The starting design is a 125-residue nanobody that sits against a GTP cyclohydrolase from Oxalobacteraceae, mainly through its CDR1 and CDR2 loops. All structures and binding changes here are computed predictions, not measurements.

Target: MFIISFTYTKSASEIDPLLTAHRQYLQEHFASGSFVMSGRKVPRNGGIILVDAMERADVEAIMQEDPYFIGDVATYEITEFVPSMTAEILSSFQPVKQN

Starting nanobody: QVQLVESGGGLVQAGGSLRLSCAASGRTYIIYAMGWFRQAPGKEREFVAAIKLSRGNTYYADSVKGRFTISRDNAKNTVYLQMNSLKPEDTAVYYCAAGRINRYGTIDESEVNYWGQGTQVTVSS

Structure prediction before any mutation:
């Protein structure tokens, strides 16, 4: 699984016009199932997206579709992790086979 | 855009086997899960099987458990449905579908993002 962490580099006046398109982008990937969760950072300087995808290159391609990425209003970091332990409601994200 | 193309349908005798394939092309990196639905004449389309592409979790309708096996080849962006011990009641048009897995372990038909055109499977007695 992957975490996208983005941090704003522009002012609210430059980010706010992109908000509707950014929310539509999020909705597309929630509907497909690739996005599991998203939320704002505390303090409010960006956002976090939890992503379930095959490999990092897929996540990079999805990230590059973000209107915030296209509009160059944030910097992006991708972290991969293996969800070896989960709460029961998230048990479907655990590895099927571990060799 | 994602395109799904099925192949491998045909006529087979009861007790026989078929292997269906579904190849995905286009924006394949956005696909979470792929699976199969089927529609028999005069019946509603029903879920058959699905596989989660990232982890390989498999899901089956009760009517096909133990007889059908879904698998994937990530290098080819292709999923397969191995259908064994076929029965006349398995006769249907089989549709490839792409979408998300719900909490019941199925793809909800109303939430399918992409459909194939279908391939006919006919099981004779």
């Amino acid at each position: 699984m992957f975490i996208i962490s983005f941090t704003y580099t522009k002012s609210a006046s430059e980010i706010d016009p992109l908000l509707t398109a950014h929310r539509q982008y999020l909705q597309e990937h929630f509907a497909s199932g690739s996005f599991v969760m998203s939320g704002r950072k505390v303090p409010r300087n960006g956002g976090i997206i939890l992503v379930d995808a095959m490999e990092r290159a897929d996540v990079e391609a999805i990230m590059q579709e973000d209107p915030y990425f296209i509009g160059d209003v944030a910097t992006y970091e991708i972290t991969e992790f293996v969800p070896s332990m989960t709460a029961e409601i998230l048990s479907s994200f655990q590895p099927v086979k571990q060799n | 855009q994602v395109q799904l193309v099925e192949s491998g349908g045909g006529l087979v005798q009861a007790g026989g086997s078929l292997r269906l394939s579904c190849a995905a092309s286009g924006r394949t990196y956005i696909i979470y899960a792929m699976g199969w639905f089927r529609q028999a004449p005069g019946k509603e389309r029903e879920f058959v099987a699905a596989i989660k592409l990232s982890r390989g979790n498999t899901y089956y309708a009760d009517s096909v458990k133990g007889r059908f096996t879904i698998s994937r080849d990530n290098a080819k962006n292709t999923v397969y449905l191995q259908m064994n011990s076929l029965k006349p009641e398995d006769t249907a048009v089989y549709y490839c579908a792409a979408g998300r897995i719900n909490r019941y372990g199925t793809i909800d038909e109303s939430e399918v993002n992409y459909w194939g055109q279908g391939t006919q499977v006919t099981v004779s007695s």

Numbering is sequential along each chain, not by an antibody scheme. In CDR1, Arg27 and Tyr29 meet an acidic, helical patch of the target. Nearby, the binder's Tyr32, Lys52, Ser54 and Arg55 gather around the target's Asp52. Each trial modifies the working design, the best one so far.

The first trial changes alanine 33 to serine, lysine 52 to arginine and threonine 106 to serine. Only the lysine has steady contacts: a salt bridge to the target's Asp52 and a hydrogen bond to its Ser92 backbone. Our calculations indicate that the combination disfavors complex formation. No reliable pose emerges, leaving the cause open.

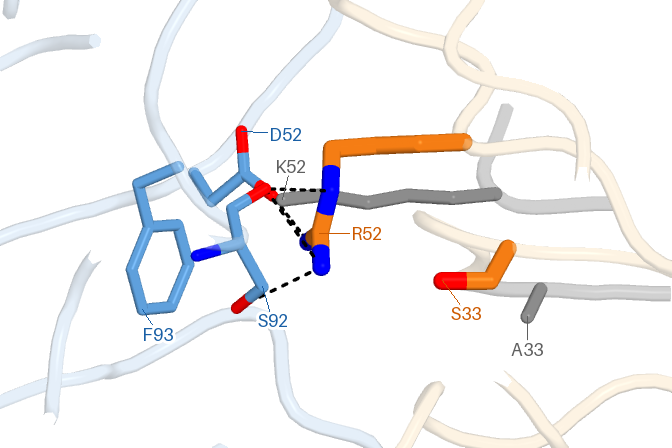
Lysine 52 to arginine and alanine 33 to serine near target Asp52, Ser92 and Phe93, with old side chains gray, new ones orange and target residues blue. Each close-up shows one of several predicted models, with close polar atoms joined by dashes; the discussion ignores those that don't recur across predictions.

Next come tyrosine 29 to asparagine, serine 54 to methionine and asparagine 57 to proline. The tyrosine lies against the target's Asp58, Ala61, Ile62 and Glu65, the serine hydrogen-bonds to its Asp52, and the asparagine makes only glancing contact. In this variant, the predicted interaction is weakened. Its placement is uncertain, but losing the ring or the serine hydroxyl could be costly.

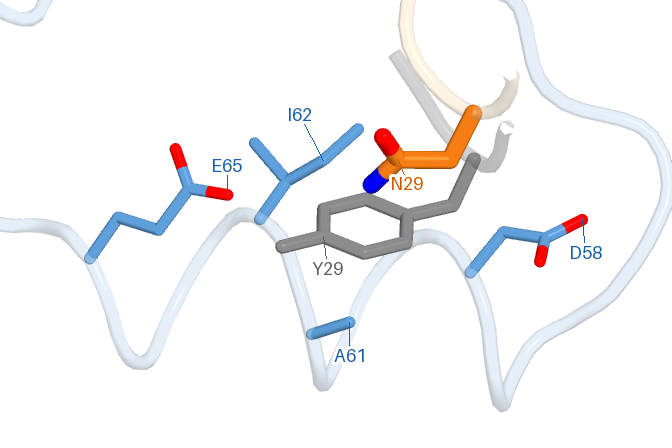
Tyrosine 29 to asparagine beside target Asp58, Ala61, Ile62 and Glu65.

Trial 3 takes arginine 27 to asparagine, tyrosine 32 to histidine and asparagine 57 to serine. The arginine pairs with the target's Glu28 and Glu65, while the tyrosine rests on its Gly33 and hydrogen-bonds to its Asp52. The variant shows poorer predicted binding and no clear pose. Removing a positive charge from that acidic patch is one plausible cause.

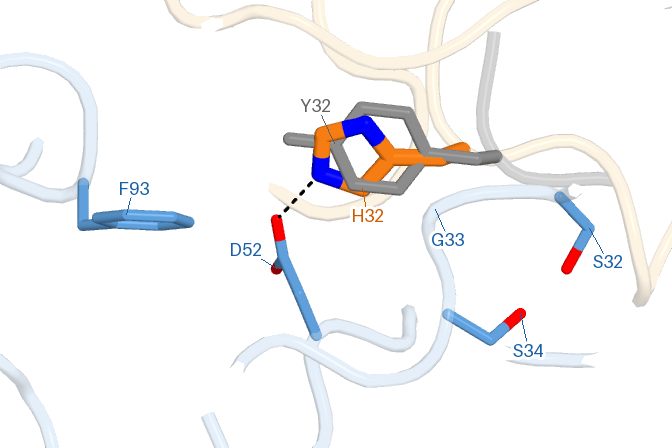
Tyrosine 32 to histidine near target Gly33, Ser34 and Asp52.

Trial 4 combines serine 54 to tyrosine, glycine 56 to arginine and asparagine 113 to tyrosine. The serine touches the target's Asp52 and Ala53, while the other two contribute little contact. The calculations suggest that these substitutions disfavor the complex. The model cannot place the variant reliably, and the added bulk may be hard to accommodate.

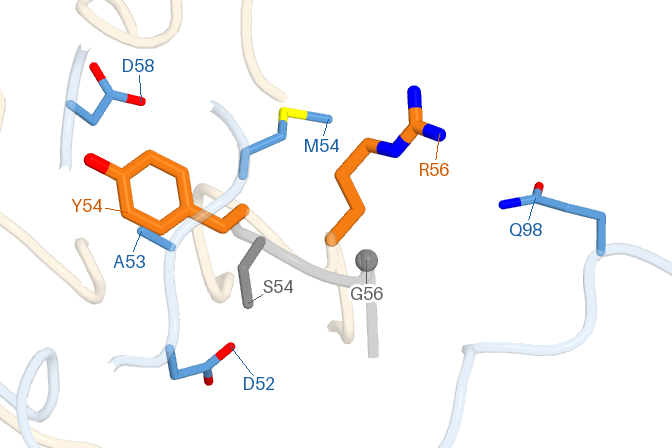
Serine 54 to tyrosine and glycine 56 to arginine near target Asp52, Ala53 and Met54.

Trial 5 changes tyrosine 29 to serine, leucine 53 to tyrosine and serine 54 to glycine. The old tyrosine lies along a target helix, the leucine grazes the target's Met54, and the serine bonds to its Asp52. The modelled interaction is weakened, with no dependable pose. As in trial 2, both the ring and the serine are gone, so their effects cannot be separated.

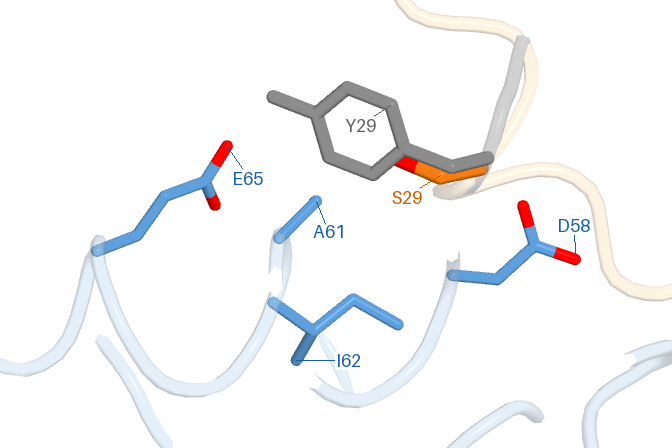
Tyrosine 29 to serine, overlaid on the earlier pose beside target Asp58, Ala61, Ile62 and Glu65.

Trial 6 changes only arginine 55 to tyrosine. The arginine forms a salt bridge with the target's Asp52, and both touches its Phe93 and bonds to that residue's backbone. Predicted binding is essentially unchanged. The tyrosine instead rests against the target's Pro83 and Pro95 and hydrogen-bonds to its Met1 backbone. Aromatic rings suit proline surfaces, which may offset the lost salt bridge. The starting design remains the working design.

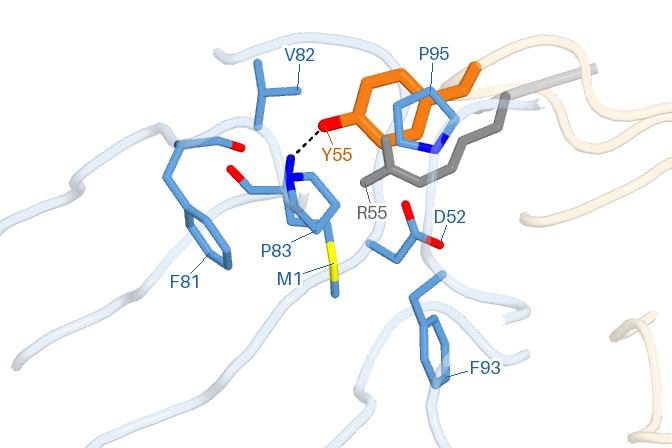
Arginine 55 to tyrosine among target Met1, Asp52, Pro83, Phe93 and Pro95.

Trial 7 takes arginine 27 to histidine, arginine 55 to alanine and asparagine 57 to aspartate. Both arginines form salt bridges to the target, while the asparagine brushes its Ser92 and Val96. Our calculations indicate that this set disfavors complex formation. No trustworthy pose results, though a more negative binder plausibly suits this acidic surface less well.

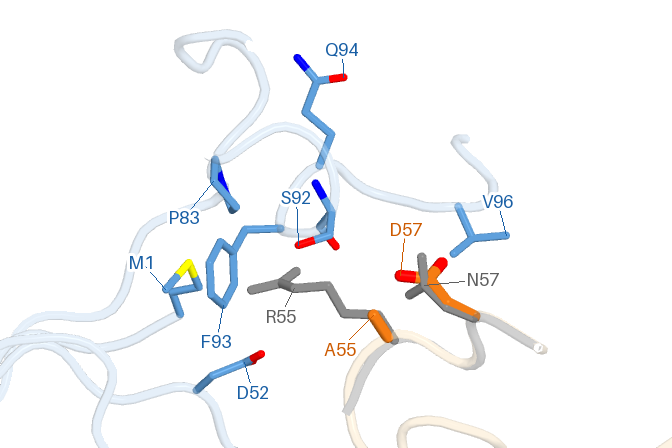
Arginine 55 to alanine and asparagine 57 to aspartate, overlaid on the earlier pose near target Asp52, Ser92, Phe93 and Val96.

Trial 8 combines isoleucine 30 to valine, lysine 52 to arginine and arginine 55 to tyrosine. The isoleucine touches the target's His29, and both basic residues pair with its Asp52. The predicted interaction is greatly strengthened, and this becomes the working design.

Val30 keeps the His29 contact and adds a backbone hydrogen bond to the target's Ser34. The binder's Arg52 keeps the salt bridge, lies against the target's Phe93 and bonds to the backbone of Phe93 and Gln94. Tyr55 sits as in trial 6. The binder's Asn57 also gains a bond to the Gln94 backbone, while Tyr32 loses its bond to Asp52. Arg52 may be taking over the old role of Arg55, but it also appeared in the weaker trial 1 variant, and no single substitution can claim the gain.

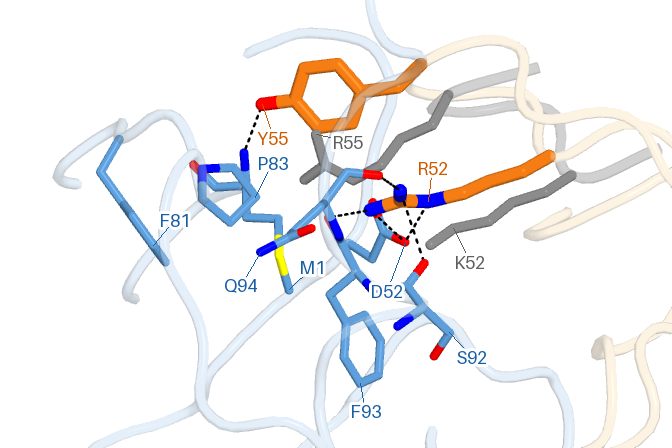
Arginine 55 to tyrosine and lysine 52 to arginine near target Met1, Asp52, Pro83, Phe93 and Gln94.

Trial 9 changes tyrosine 104 to glycine, at a CDR3 position with no lasting target contact. Computed binding is about the same. The glycine makes no steady contact either, suggesting that this side chain matters little to the interface. The substitution is not kept.

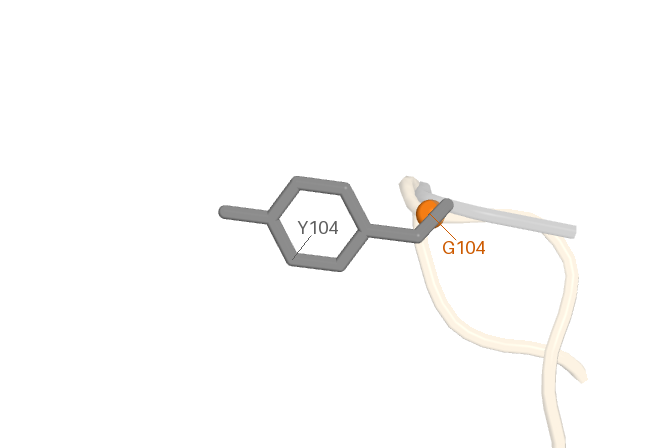
Tyrosine 104 to glycine, with no target residue close enough to draw.

Trial 10 takes tyrosine 29 to lysine, tyrosine 32 to phenylalanine and arginine 100 to tyrosine. Tyr29 covers its helical patch, and the other two both touch the target's Gly33. The calculations indicate that the combination strongly disfavors the complex, and no pose is convincing. Losing the ring at 29 is again a suspect, though not an isolated one.

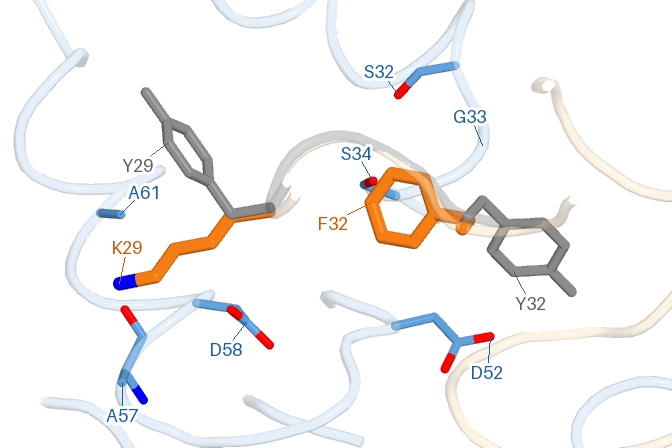
Tyrosine 32 to phenylalanine and tyrosine 29 to lysine, overlaid on the earlier pose near target Gly33, Asp52, Asp58 and Ala61.

Trial 11 changes tyrosine 32 to leucine, replacing a ring that rests on the target's Gly33 and Asp52. In this variant, the predicted interaction is greatly weakened. There is no reliable structure to inspect, but a branched, nonpolar side chain may be a poor match for this polar loop surface.

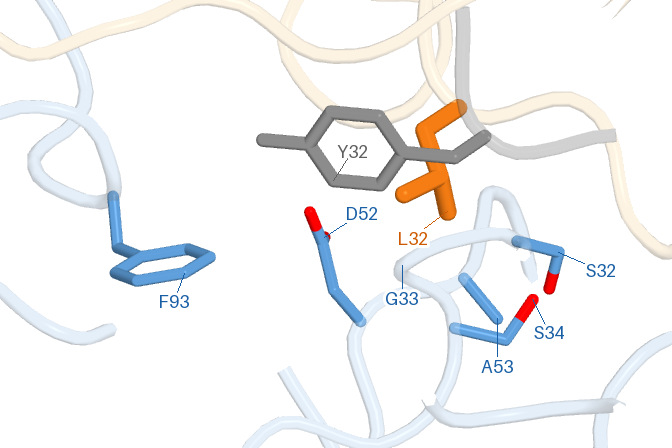
Tyrosine 32 to leucine near target Ser32, Gly33, Ser34 and Asp52.

Trial 12 changes serine 54 to isoleucine, where the serine hydrogen-bonds to the target's Asp52 and touches its Ala53. The variant shows much poorer predicted binding and no settled pose. Isoleucine cannot donate a side-chain hydrogen bond and puts a greasy group beside a carboxylate. A need for a small hydroxyl here would also fit the earlier methionine, tyrosine and glycine variants.

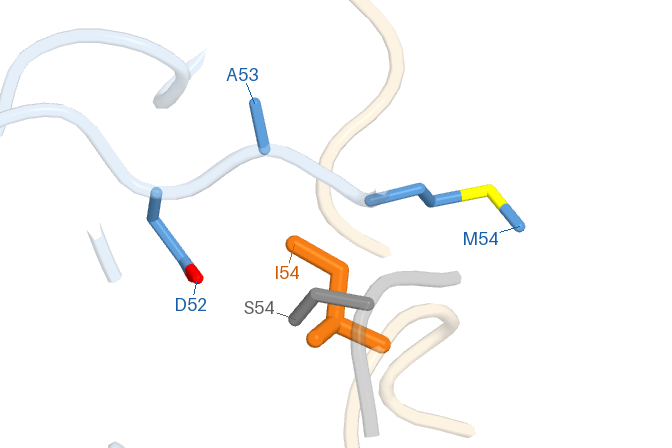
Serine 54 to isoleucine beside target Asp52, Ala53 and Met54.

Trial 13 combines tyrosine 32 to asparagine, tyrosine 55 to histidine and tyrosine 59 to threonine. These rings respectively touch the target's Gly33 and Asp52, rest on its prolines, and skim its Ser92. Our calculations indicate that the set disfavors complex formation. Asn32 makes new hydrogen bonds to the target's Ser34 and Asp52, but His55 keeps only the Pro95 contact and Thr59 has no steady partner. The binder's Val30 and Arg52 also lose backbone hydrogen bonds, and together these losses may outweigh the gains.

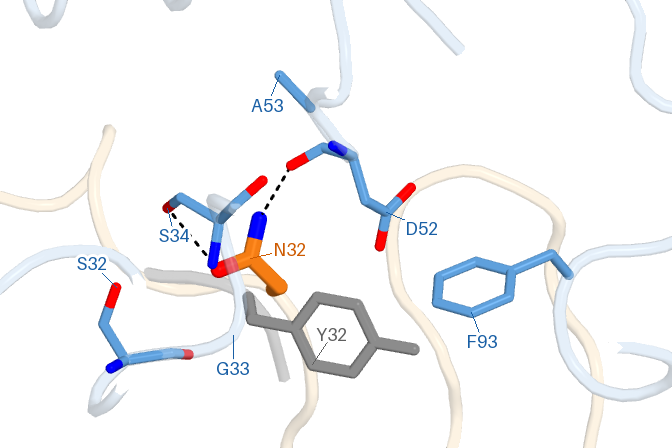
Tyrosine 32 to asparagine near target Gly33, Ser34 and Asp52.

Trial 14 changes leucine 53 to asparagine. In the working design, this leucine lies against the target's Met54. The modelled interaction is weakened. Asparagine hardly reaches the methionine, and the binder's Arg52 loses its bond to the target's Gln94, although its Tyr32 and Ser54 gain hydrogen bonds. The nonpolar contact seems to be worth more than the added polar ones.

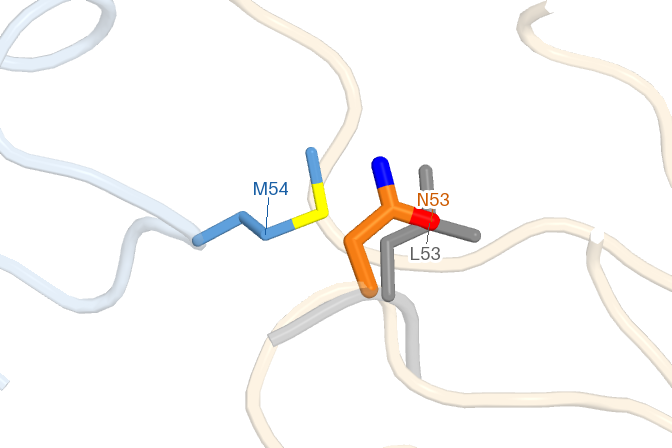
Leucine 53 to asparagine beside target Met54.

Trial 15 changes tyrosine 32 to serine, again replacing the ring against the target's Gly33 and Asp52. The variant shows much better predicted binding and becomes the working design. The new serine still touches Gly33 and hydrogen-bonds to the backbone of the target's own Ser32, while the binder's Arg52 loses its bonds to the target's Phe93 and Gln94. A very small polar group may fit this loop better than any of the larger residues tried, though the contacts alone do not explain so large a gain.

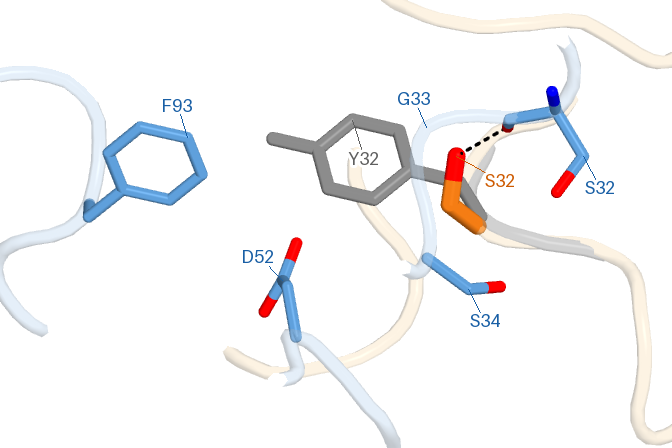
Tyrosine 32 to serine near target Ser32, Gly33, Ser34 and Asp52.

Trial 16 takes arginine 27 to tyrosine, tyrosine 55 to methionine and arginine 100 to glutamine. The old residues engage the target's Glu28 and Glu65, its Met1 and prolines, and its Gly33, respectively. The calculations indicate that these substitutions strongly disfavor the complex. The pose is unresolved, but giving up both the salt bridges and the ring on the prolines is a likely cause.

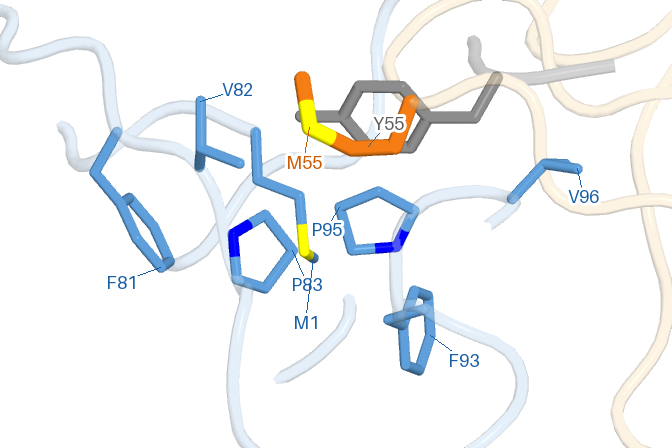
Tyrosine 55 to methionine near target Met1, Pro83 and Pro95.

The best design overall comes from trial 15, carrying isoleucine 30 to valine, tyrosine 32 to serine, lysine 52 to arginine and arginine 55 to tyrosine. It is predicted to bind far better than the start, with a confidently modelled interface.

Final nanobody: QVQLVESGGGLVQAGGSLRLSCAASGRTYVISAMGWFRQAPGKEREFVAAIRLSYGNTYYADSVKGRFTISRDNAKNTVYLQMNSLKPEDTAVYYCAAGRINRYGTIDESEVNYWGQGTQVTVSS

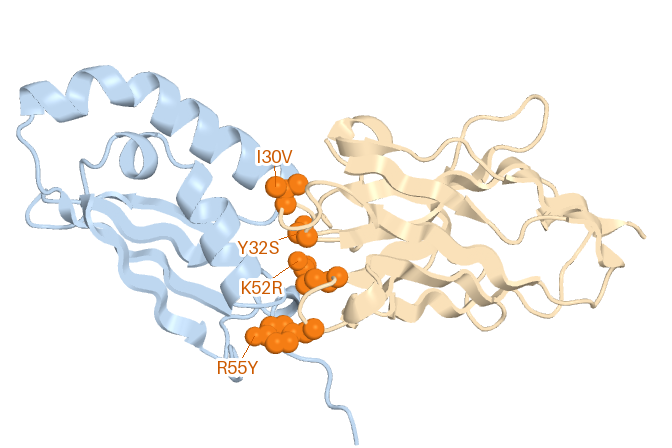
The final complex, with the target pale blue, the binder pale orange and side chains that differ from the start as orange spheres.

For this target, the predictions favor a CDR1 with arginine at 27 against the target's Glu28 and Glu65, and tyrosine at 29 along the helix from Asp58 to Glu65, although neither was changed alone. Valine at 30 sits well by the target's His29, and the clearest single gain comes from a small, polar serine at 32.

In CDR2, they favor arginine at 52 and serine at 54 to engage the target's Asp52, and leucine at 53 beside its Met54. Tyrosine at 55 suits the target's Pro83 and Pro95, with its benefit seen only alongside Val30 and Arg52. The predictions argue against branched nonpolar residues at 32 or 54, a polar replacement at 53, and combinations that strip away the charge at 27 or the ring at 29.